Engineer: The target is the Legionella monooxygenase ycnE: MITVFATLTAKAGRESEVKEALLALVKPTRQESGCIEYHFYQGQDNPCEFVCFEKWESRAHLDQHRQANHLRACLAKIEIWLGKPVTMIISDKISA

The starting nanobody is: EVQLVESGGGVVQPGGSLRLSCAASGFTLSEVSMYWYRQAAGIERELIASITLEGEIVYVDSVKGRFTISRDNSENTMYLQMNSLRAEDTGLYYCAKDRPLTPPENTGTGIENRVWGQGTLVTVSS

Backbone model:
């Protein structure tokens, strides 16, 4: 089981465009093999900040997701509206 | 081997037009997302336009309505038609190919993860 946190930062004034594009990923991603959880969060204090929380059955499923056309197209679409590179942390849960 | 070759740069007066070409080899241009960047002296490369692998086109506001991406799949070539050129459009223009996302240590859509051409210089001067 693989846990992922991805952070996206929109340029000021582009929050709505980024949000719309990220929400469009949810249904296709949840239909992928091995997707256990896929949720986006927007910062309350900084609405330009977005976090994706993901759970995948295996590293191989995550790797397939990262090559999926809907993800690649979304990232290519929103790049112009992002203020920072997307970051990602693959994690182990350390609490019970 | 994947290669990108830009051409079509030159010197033009303000209000003029140029068409840049990005000839691709080693891959099929329509199967990946492609990008145009520009770099003015002393400034980081700026993403100015993209065409996604699904065919959606996005422009930065400063070029929207003046620049147009197009493709010729039979020539495996992407174009950037630049109209109503301004002095601030002066710079080195690059096309780029997006790589598929890979292992976690490759965590972004940053410039370092792309295949680049050598660039073509556009100078807009009165």
């Amino acid at each position: 089981m693989i846990t992922v946190f991805a952070t996206l930062t929109a340029k000021a004034g582009r929050e709505s465009e980024v949000k719309e594009a990220l929400l469009a990923l949810v249904k296709p991603t949840r239909q992928e093999s091995g997707c256990i959880e896929y949720h986006f969060y927007q910062g309350q204090d900084n609405p330009c900040e977005f976090v994706c929380f993901e759970k995948w059955e295996s590293r191989a499923h995550l790797d397939q997701h990262r090559q999926a056309n809907h993800l690649r197209a979304c990232l290519a679409k929103i790049e112009i509206w992002l203020g920072k590179p997307v970051t990602m942390i693959i994690s182990d849960k350390i609490s019970a | 081997e994947v290669q990108l070759v830009e051409s079509g740069g030159g010197v033009v007066q303000p209000g003029g037009s140029l068409r840049l070409s990005c000839a691709a080899s080693g891959f099929t241009l329509s199967e990946v997302s492609m990008y145009w960047y520009r770099q003015a002296a002393g400034i980081e490369r700026e993403l100015i336009a993209s065409i996604t692998l699904e065919g959606e086109i996005v422009y930065v506001d400063s070029v929207k309505g003046r620049f147009t991406i197009s493709r010729d799949n039979s020539e495996n070539t992407m174009y950037l038609q630049m109209n109503s050129l301004r002095a601030e459009d002066t710079g080195l223009y690059y096309c780029a190919k997006d790589r598929p996302l890979t292992p976690p240590e490759n965590t972004g859509t940053g410039i370092e993860n792309r295949v680049w051409g050598q660039g073509t210089l556009v100078t807009v001067s009165s």

Numbering each chain sequentially, without an antibody scheme, how does the binder sit?

Analyst: These structures and outcomes are all model predictions, so experiments could show something different. The binder's CDR2 lies against the target's helical stretch from Asn69 to Trp81, while framework residues Leu47 and Val60 cover target Ile80. CDR3 reaches target Arg66. Binder Glu56, Asp61 and Arg114 form salt bridges with target Lys77, Arg14 and Glu79, respectively. This is the initial baseline.

Engineer: What do S50G and L53W do together in CDR2?

Analyst: The variant ranks far worse. Binder Ser50 hydrogen-bonds to the backbone of target Ala76, and Leu53 rests against target Asn69, Arg72 and Ala73. The variant has no reliable pose. Losing the hydroxyl or adding a bulky indole could be responsible.

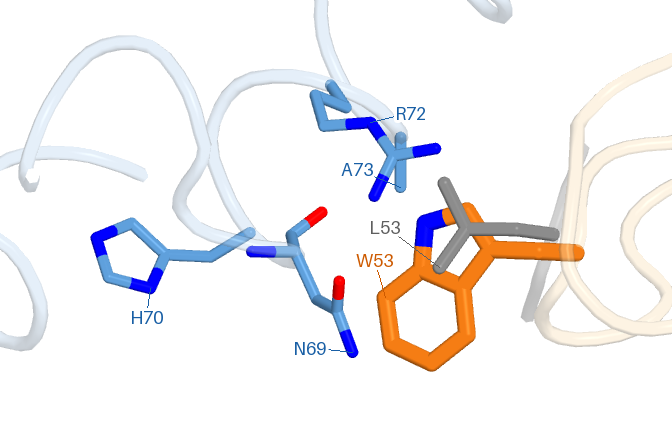
L53W beside target Asn69, His70, Arg72 and Ala73, with the old side chain gray, the new one orange and target residues blue. Dashes in these pictures mark polar contacts in a single prediction; the description keeps to bonds found in a majority of the models.

Engineer: And T52W, in the same loop?

Analyst: The predicted effect is strongly negative. Binder Thr52 nestles against target Ala73, Ala76 and Lys77. With tryptophan the binder cannot be placed confidently, perhaps because the ring lacks room so close to the helix.

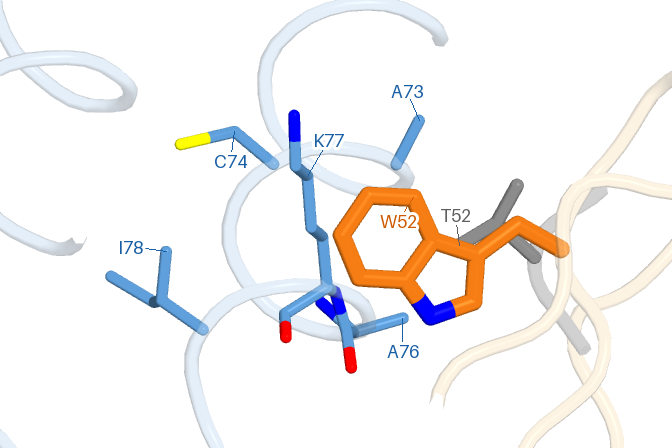
T52W with target Ala73, Ala76 and Lys77.

Engineer: What about T107D in CDR3?

Analyst: It ranks about the same, so the baseline stays. Threonine grazes target Val86, Thr87 and Met88, and aspartate only brushes Val86 and Met88. Binder Leu101 gains a backbone hydrogen bond to target Gln67, without evident benefit.

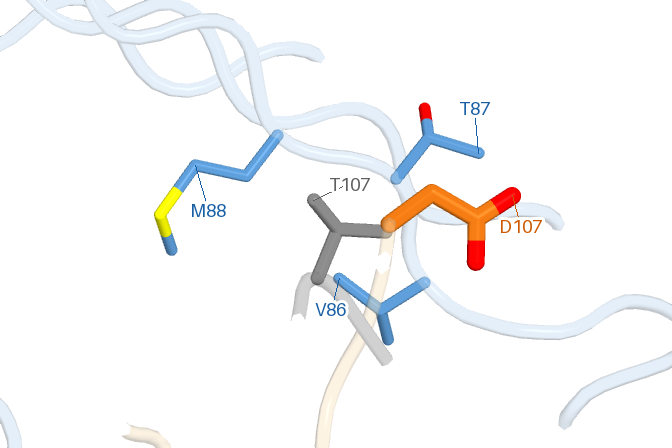
T107D with target Val86, Thr87 and Met88.

Engineer: How does T52N fare in CDR2?

Analyst: It is computed to be strongly favorable and becomes the baseline. Where threonine leans on three residues, asparagine concentrates on target Ala73, touching it and hydrogen-bonding to its backbone. The amide plausibly reaches a carbonyl that threonine cannot. Elsewhere, binder Leu101, Pro103 and Pro104 gain backbone hydrogen bonds to target Arg66, while Ser50 loses its bond to target Ala76, so the benefit may not be purely local.

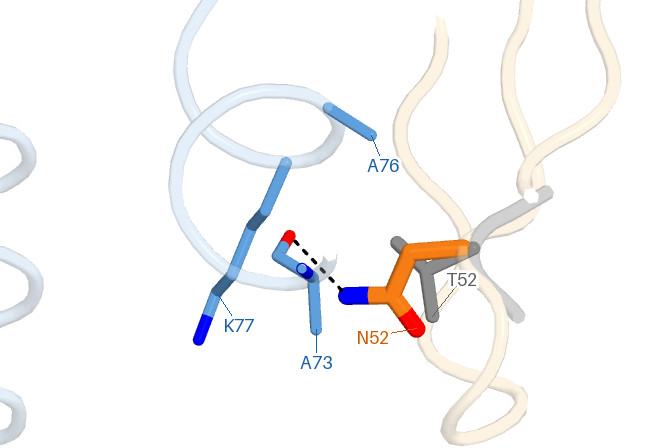
T52N with target Ala73, Ala76 and Lys77.

Engineer: What happens with E56T, further along CDR2?

Analyst: It ranks far worse than the new baseline. Binder Glu56 lies against target Lys77 and forms a salt bridge with it. The variant's placement is uncertain, but a short, neutral threonine cannot keep that charge pair, which probably explains the drop.

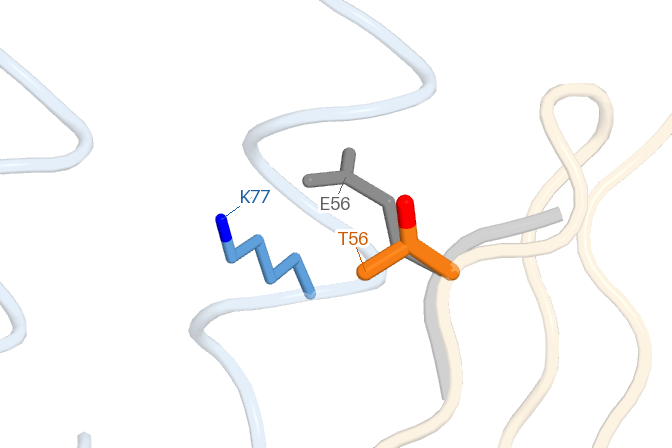
E56T with target Lys77.

Engineer: And L53Y alone, in that loop?

Analyst: That is computed to be strongly unfavorable. Leucine's fit against target Asn69, Arg72 and Ala73 gives way to no dependable arrangement. The patch may accommodate a branched aliphatic group more easily than a long, rigid aromatic one.

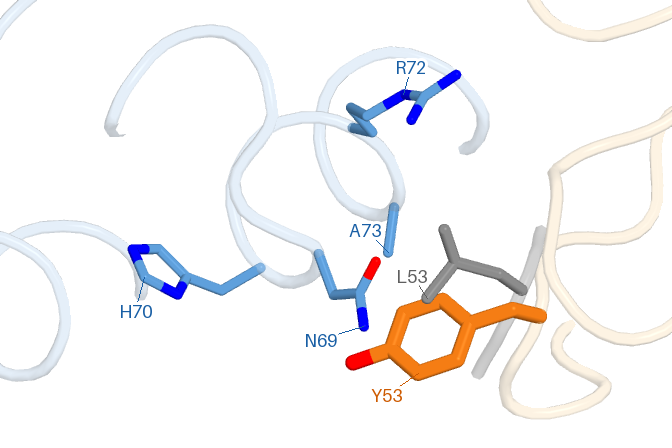
L53Y with target Asn69, His70, Arg72 and Ala73.

Engineer: What does P104S do in CDR3?

Analyst: The predicted effect is neutral, and proline stays. Pro104 touches target Ile90 and bonds through its backbone to target Arg66, whereas serine has no lasting contact. Binder Leu101, Pro103 and Asn106 also lose their bonds to Arg66. New interactions may compensate: binder Asp98 pairs with target Arg72, and the Leu101 and Pro103 backbones bond to target Gln67 and Arg59, respectively.

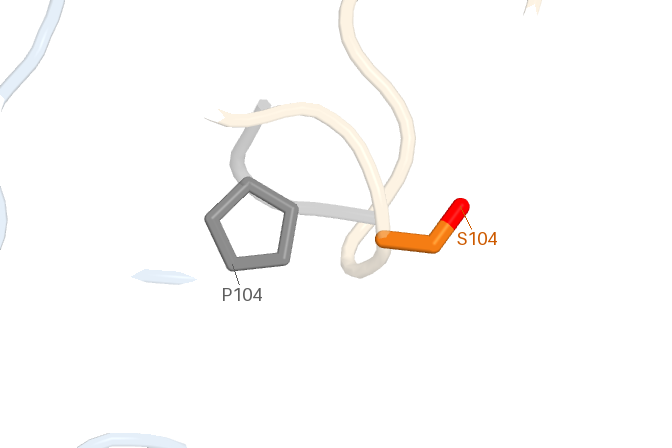
P104S, with no target residue near enough to draw.

Engineer: Back in CDR2, what about N52D?

Analyst: It ranks far worse. Asn52 hydrogen-bonds to the backbone of target Ala73, while the variant yields no trustworthy contacts. Aspartate is similar in size but charged, and cannot donate to a carbonyl, which suggests that the amide matters.

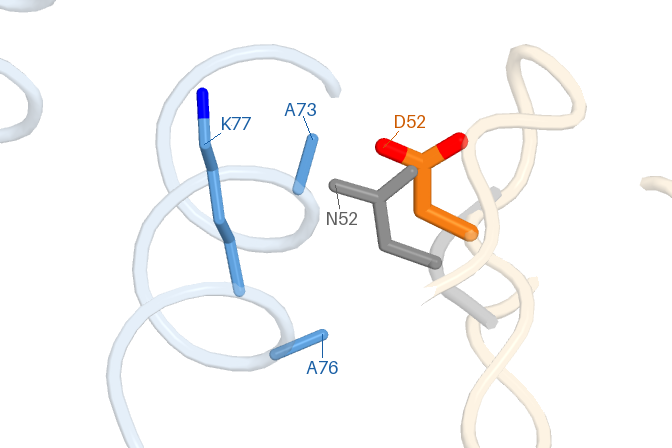
N52D with target Ala73, Ala76 and Lys77.

Engineer: And N52P?

Analyst: Its predicted effect is strongly negative, and the pose is unresolved. Proline cannot supply the side-chain bond to target Ala73 either, and its ring may distort CDR2.

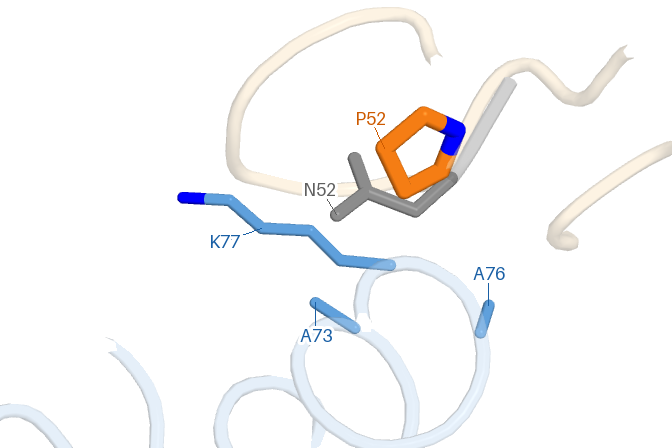
N52P with target Ala73, Ala76 and Lys77.

Engineer: How does S33F in CDR1 compare?

Analyst: It is computed to be highly unfavorable. Binder Ser33 only skims target Arg72 and Ala76, yet phenylalanine leaves no convincing complex. Light contact need not mean spare room, and the ring may crowd the helix.

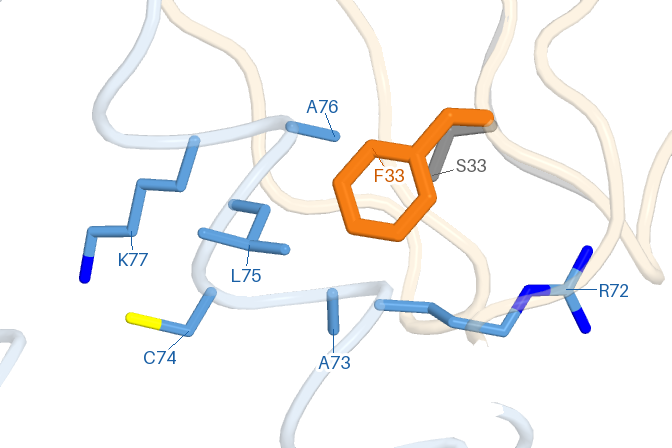
S33F with target Arg72 through Lys77.

Engineer: What about P103Y with R114K, both in CDR3?

Analyst: The pair ranks better, and both join the baseline. Pro103 offers a backbone hydrogen bond to target Arg66, whereas Tyr103 spreads across target Arg59, Leu62, Arg66, Met88 and Ile90. Lys114 preserves arginine's salt bridge to target Glu79.

Binder Ser50 regains its bond to target Ala76 and Thr109 meets target Glu79, though Pro104 loses its contacts and Asp98 brings a like charge near that glutamate. An aromatic ring plausibly suits this patch of hydrophobic residues and arginines, but neither mutation can be credited alone.

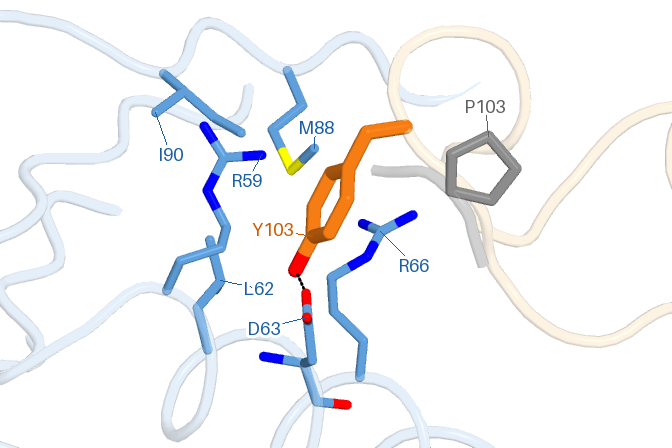
P103Y with target Arg59, Leu62, Arg66, Met88 and Ile90.

Engineer: And S50W in CDR2 with T109K in CDR3?

Analyst: Together they rank far worse. Binder Ser50 bonds to the backbone of target Ala76, while Thr109 sits against target Leu75, Glu79 and Val86 and bonds to the Val86 backbone. No reliable pose emerges. Either larger side chain could disrupt a close polar fit.

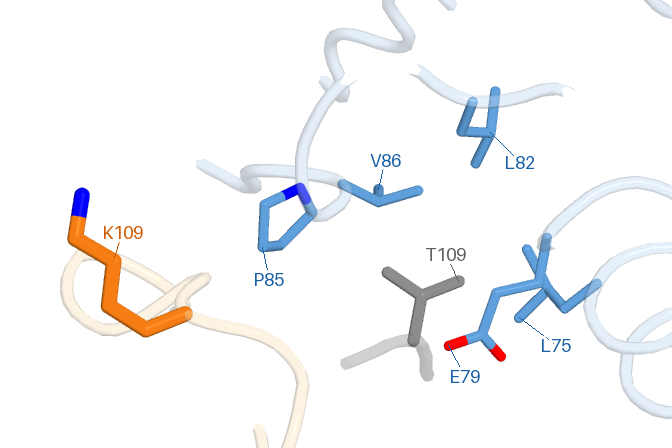
T109K with target Leu75, Glu79 and Val86.

Engineer: What does E105D change in CDR3?

Analyst: The ranking is essentially unchanged, so glutamate stays. Neither side chain holds a persistent target contact here, and the charge is conserved.

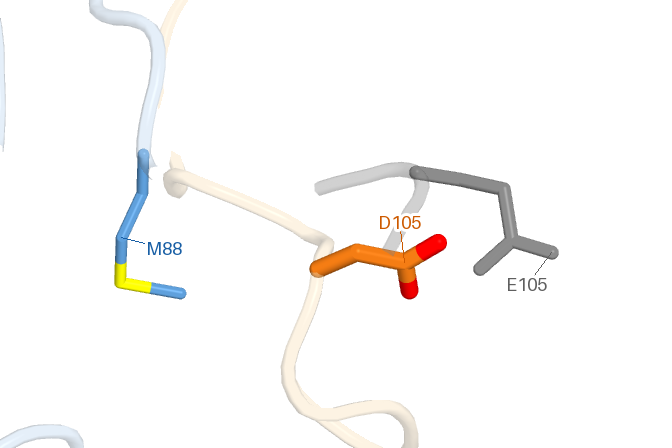
E105D with target Met88.

Engineer: And N106D, next door?

Analyst: The predicted effect is positive, and it enters the baseline. Both residues bond through the backbone to target Arg66. Binder Pro104 recovers its bond to that arginine, and Glu105 settles against target Met88 and Ile89. Meanwhile, binder Tyr37 and Ser50 lose their hydrogen bonds, and Val58 leaves target Lys77. A negative charge near Arg66 may help, although no new salt bridge appears.

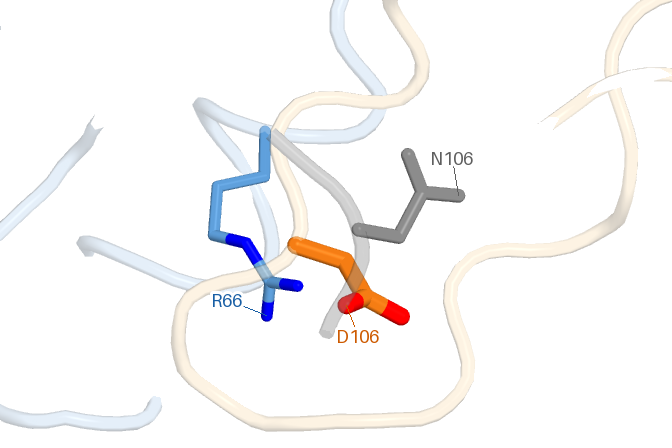
N106D with target Arg66.

Engineer: What about S33R in CDR1?

Analyst: It is computed to be strongly unfavorable. Serine's glancing contact with target Arg72 and Ala76 gives way to an uncertain pose. As with phenylalanine, bulk is a likely cause, here perhaps compounded by repulsion from Arg72.

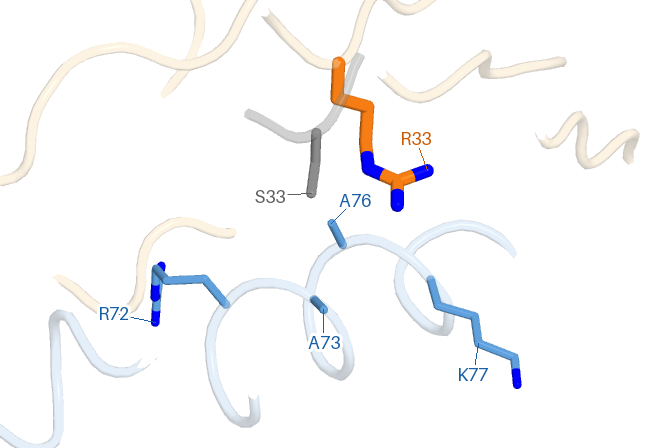
S33R with target Arg72, Ala73, Ala76 and Lys77.

Engineer: How does E54L fare in CDR2?

Analyst: It ranks level with the baseline and is not kept. Both side chains rest on target Ala73, suggesting that this contact does not need a charge.

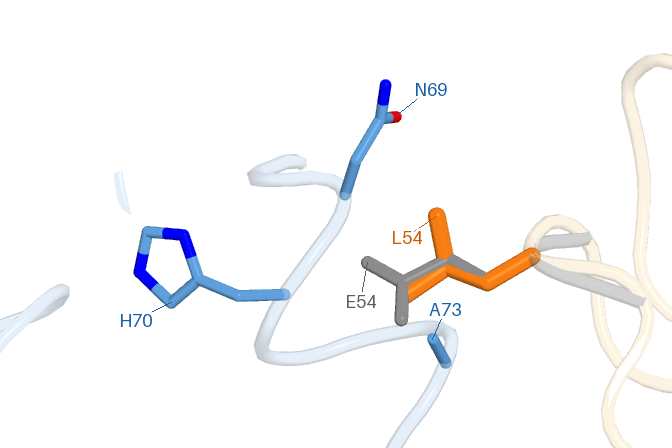
E54L with target Asn69, His70 and Ala73.

Engineer: Which design is best overall?

Analyst: The one carrying T52N, P103Y, N106D and R114K, which ranks far better than the start: EVQLVESGGGVVQPGGSLRLSCAASGFTLSEVSMYWYRQAAGIERELIASINLEGEIVYVDSVKGRFTISRDNSENTMYLQMNSLRAEDTGLYYCAKDRPLTYPEDTGTGIENKVWGQGTLVTVSS

Its interface is confidently predicted. Binder Tyr103, Pro104 and Asp106 all bond through their backbones to target Arg66, although tyrosine's broad packing is no longer evident. Binder Glu105 bonds to the backbone of target Ile90, and Thr107 and Thr109 to that of target Val86.

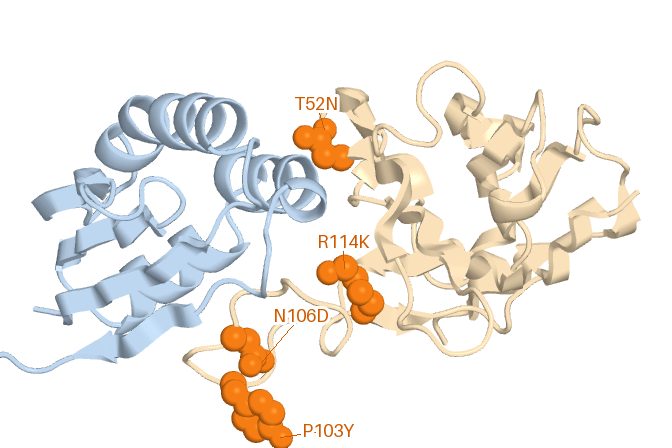
The final complex, with the target pale blue, the binder pale orange and side chains that differ from the start as orange spheres.

Engineer: So what does this target want from a binder?

Analyst: Along the target helix, the predictions favor a compact hydrogen-bond donor at binder position 52, leucine at 53 and an acid at 56 facing target Lys77. Hydrophobic binder residues Leu47, Val58 and Val60 cover target Ile80, though no variant tests them. In CDR3, the predictions favor backbone bonds to target Arg66, aspartate at 106, and Tyr103 together with Lys114, which keeps a positive charge opposite target Glu79.

Binder positions 54, 104, 105 and 107 each tolerate the one substitution tried. The predictions argue against bulk at 33, tryptophan, aspartate or proline at 52, tyrosine at 53, threonine at 56, and enlarging 50 and 109 together.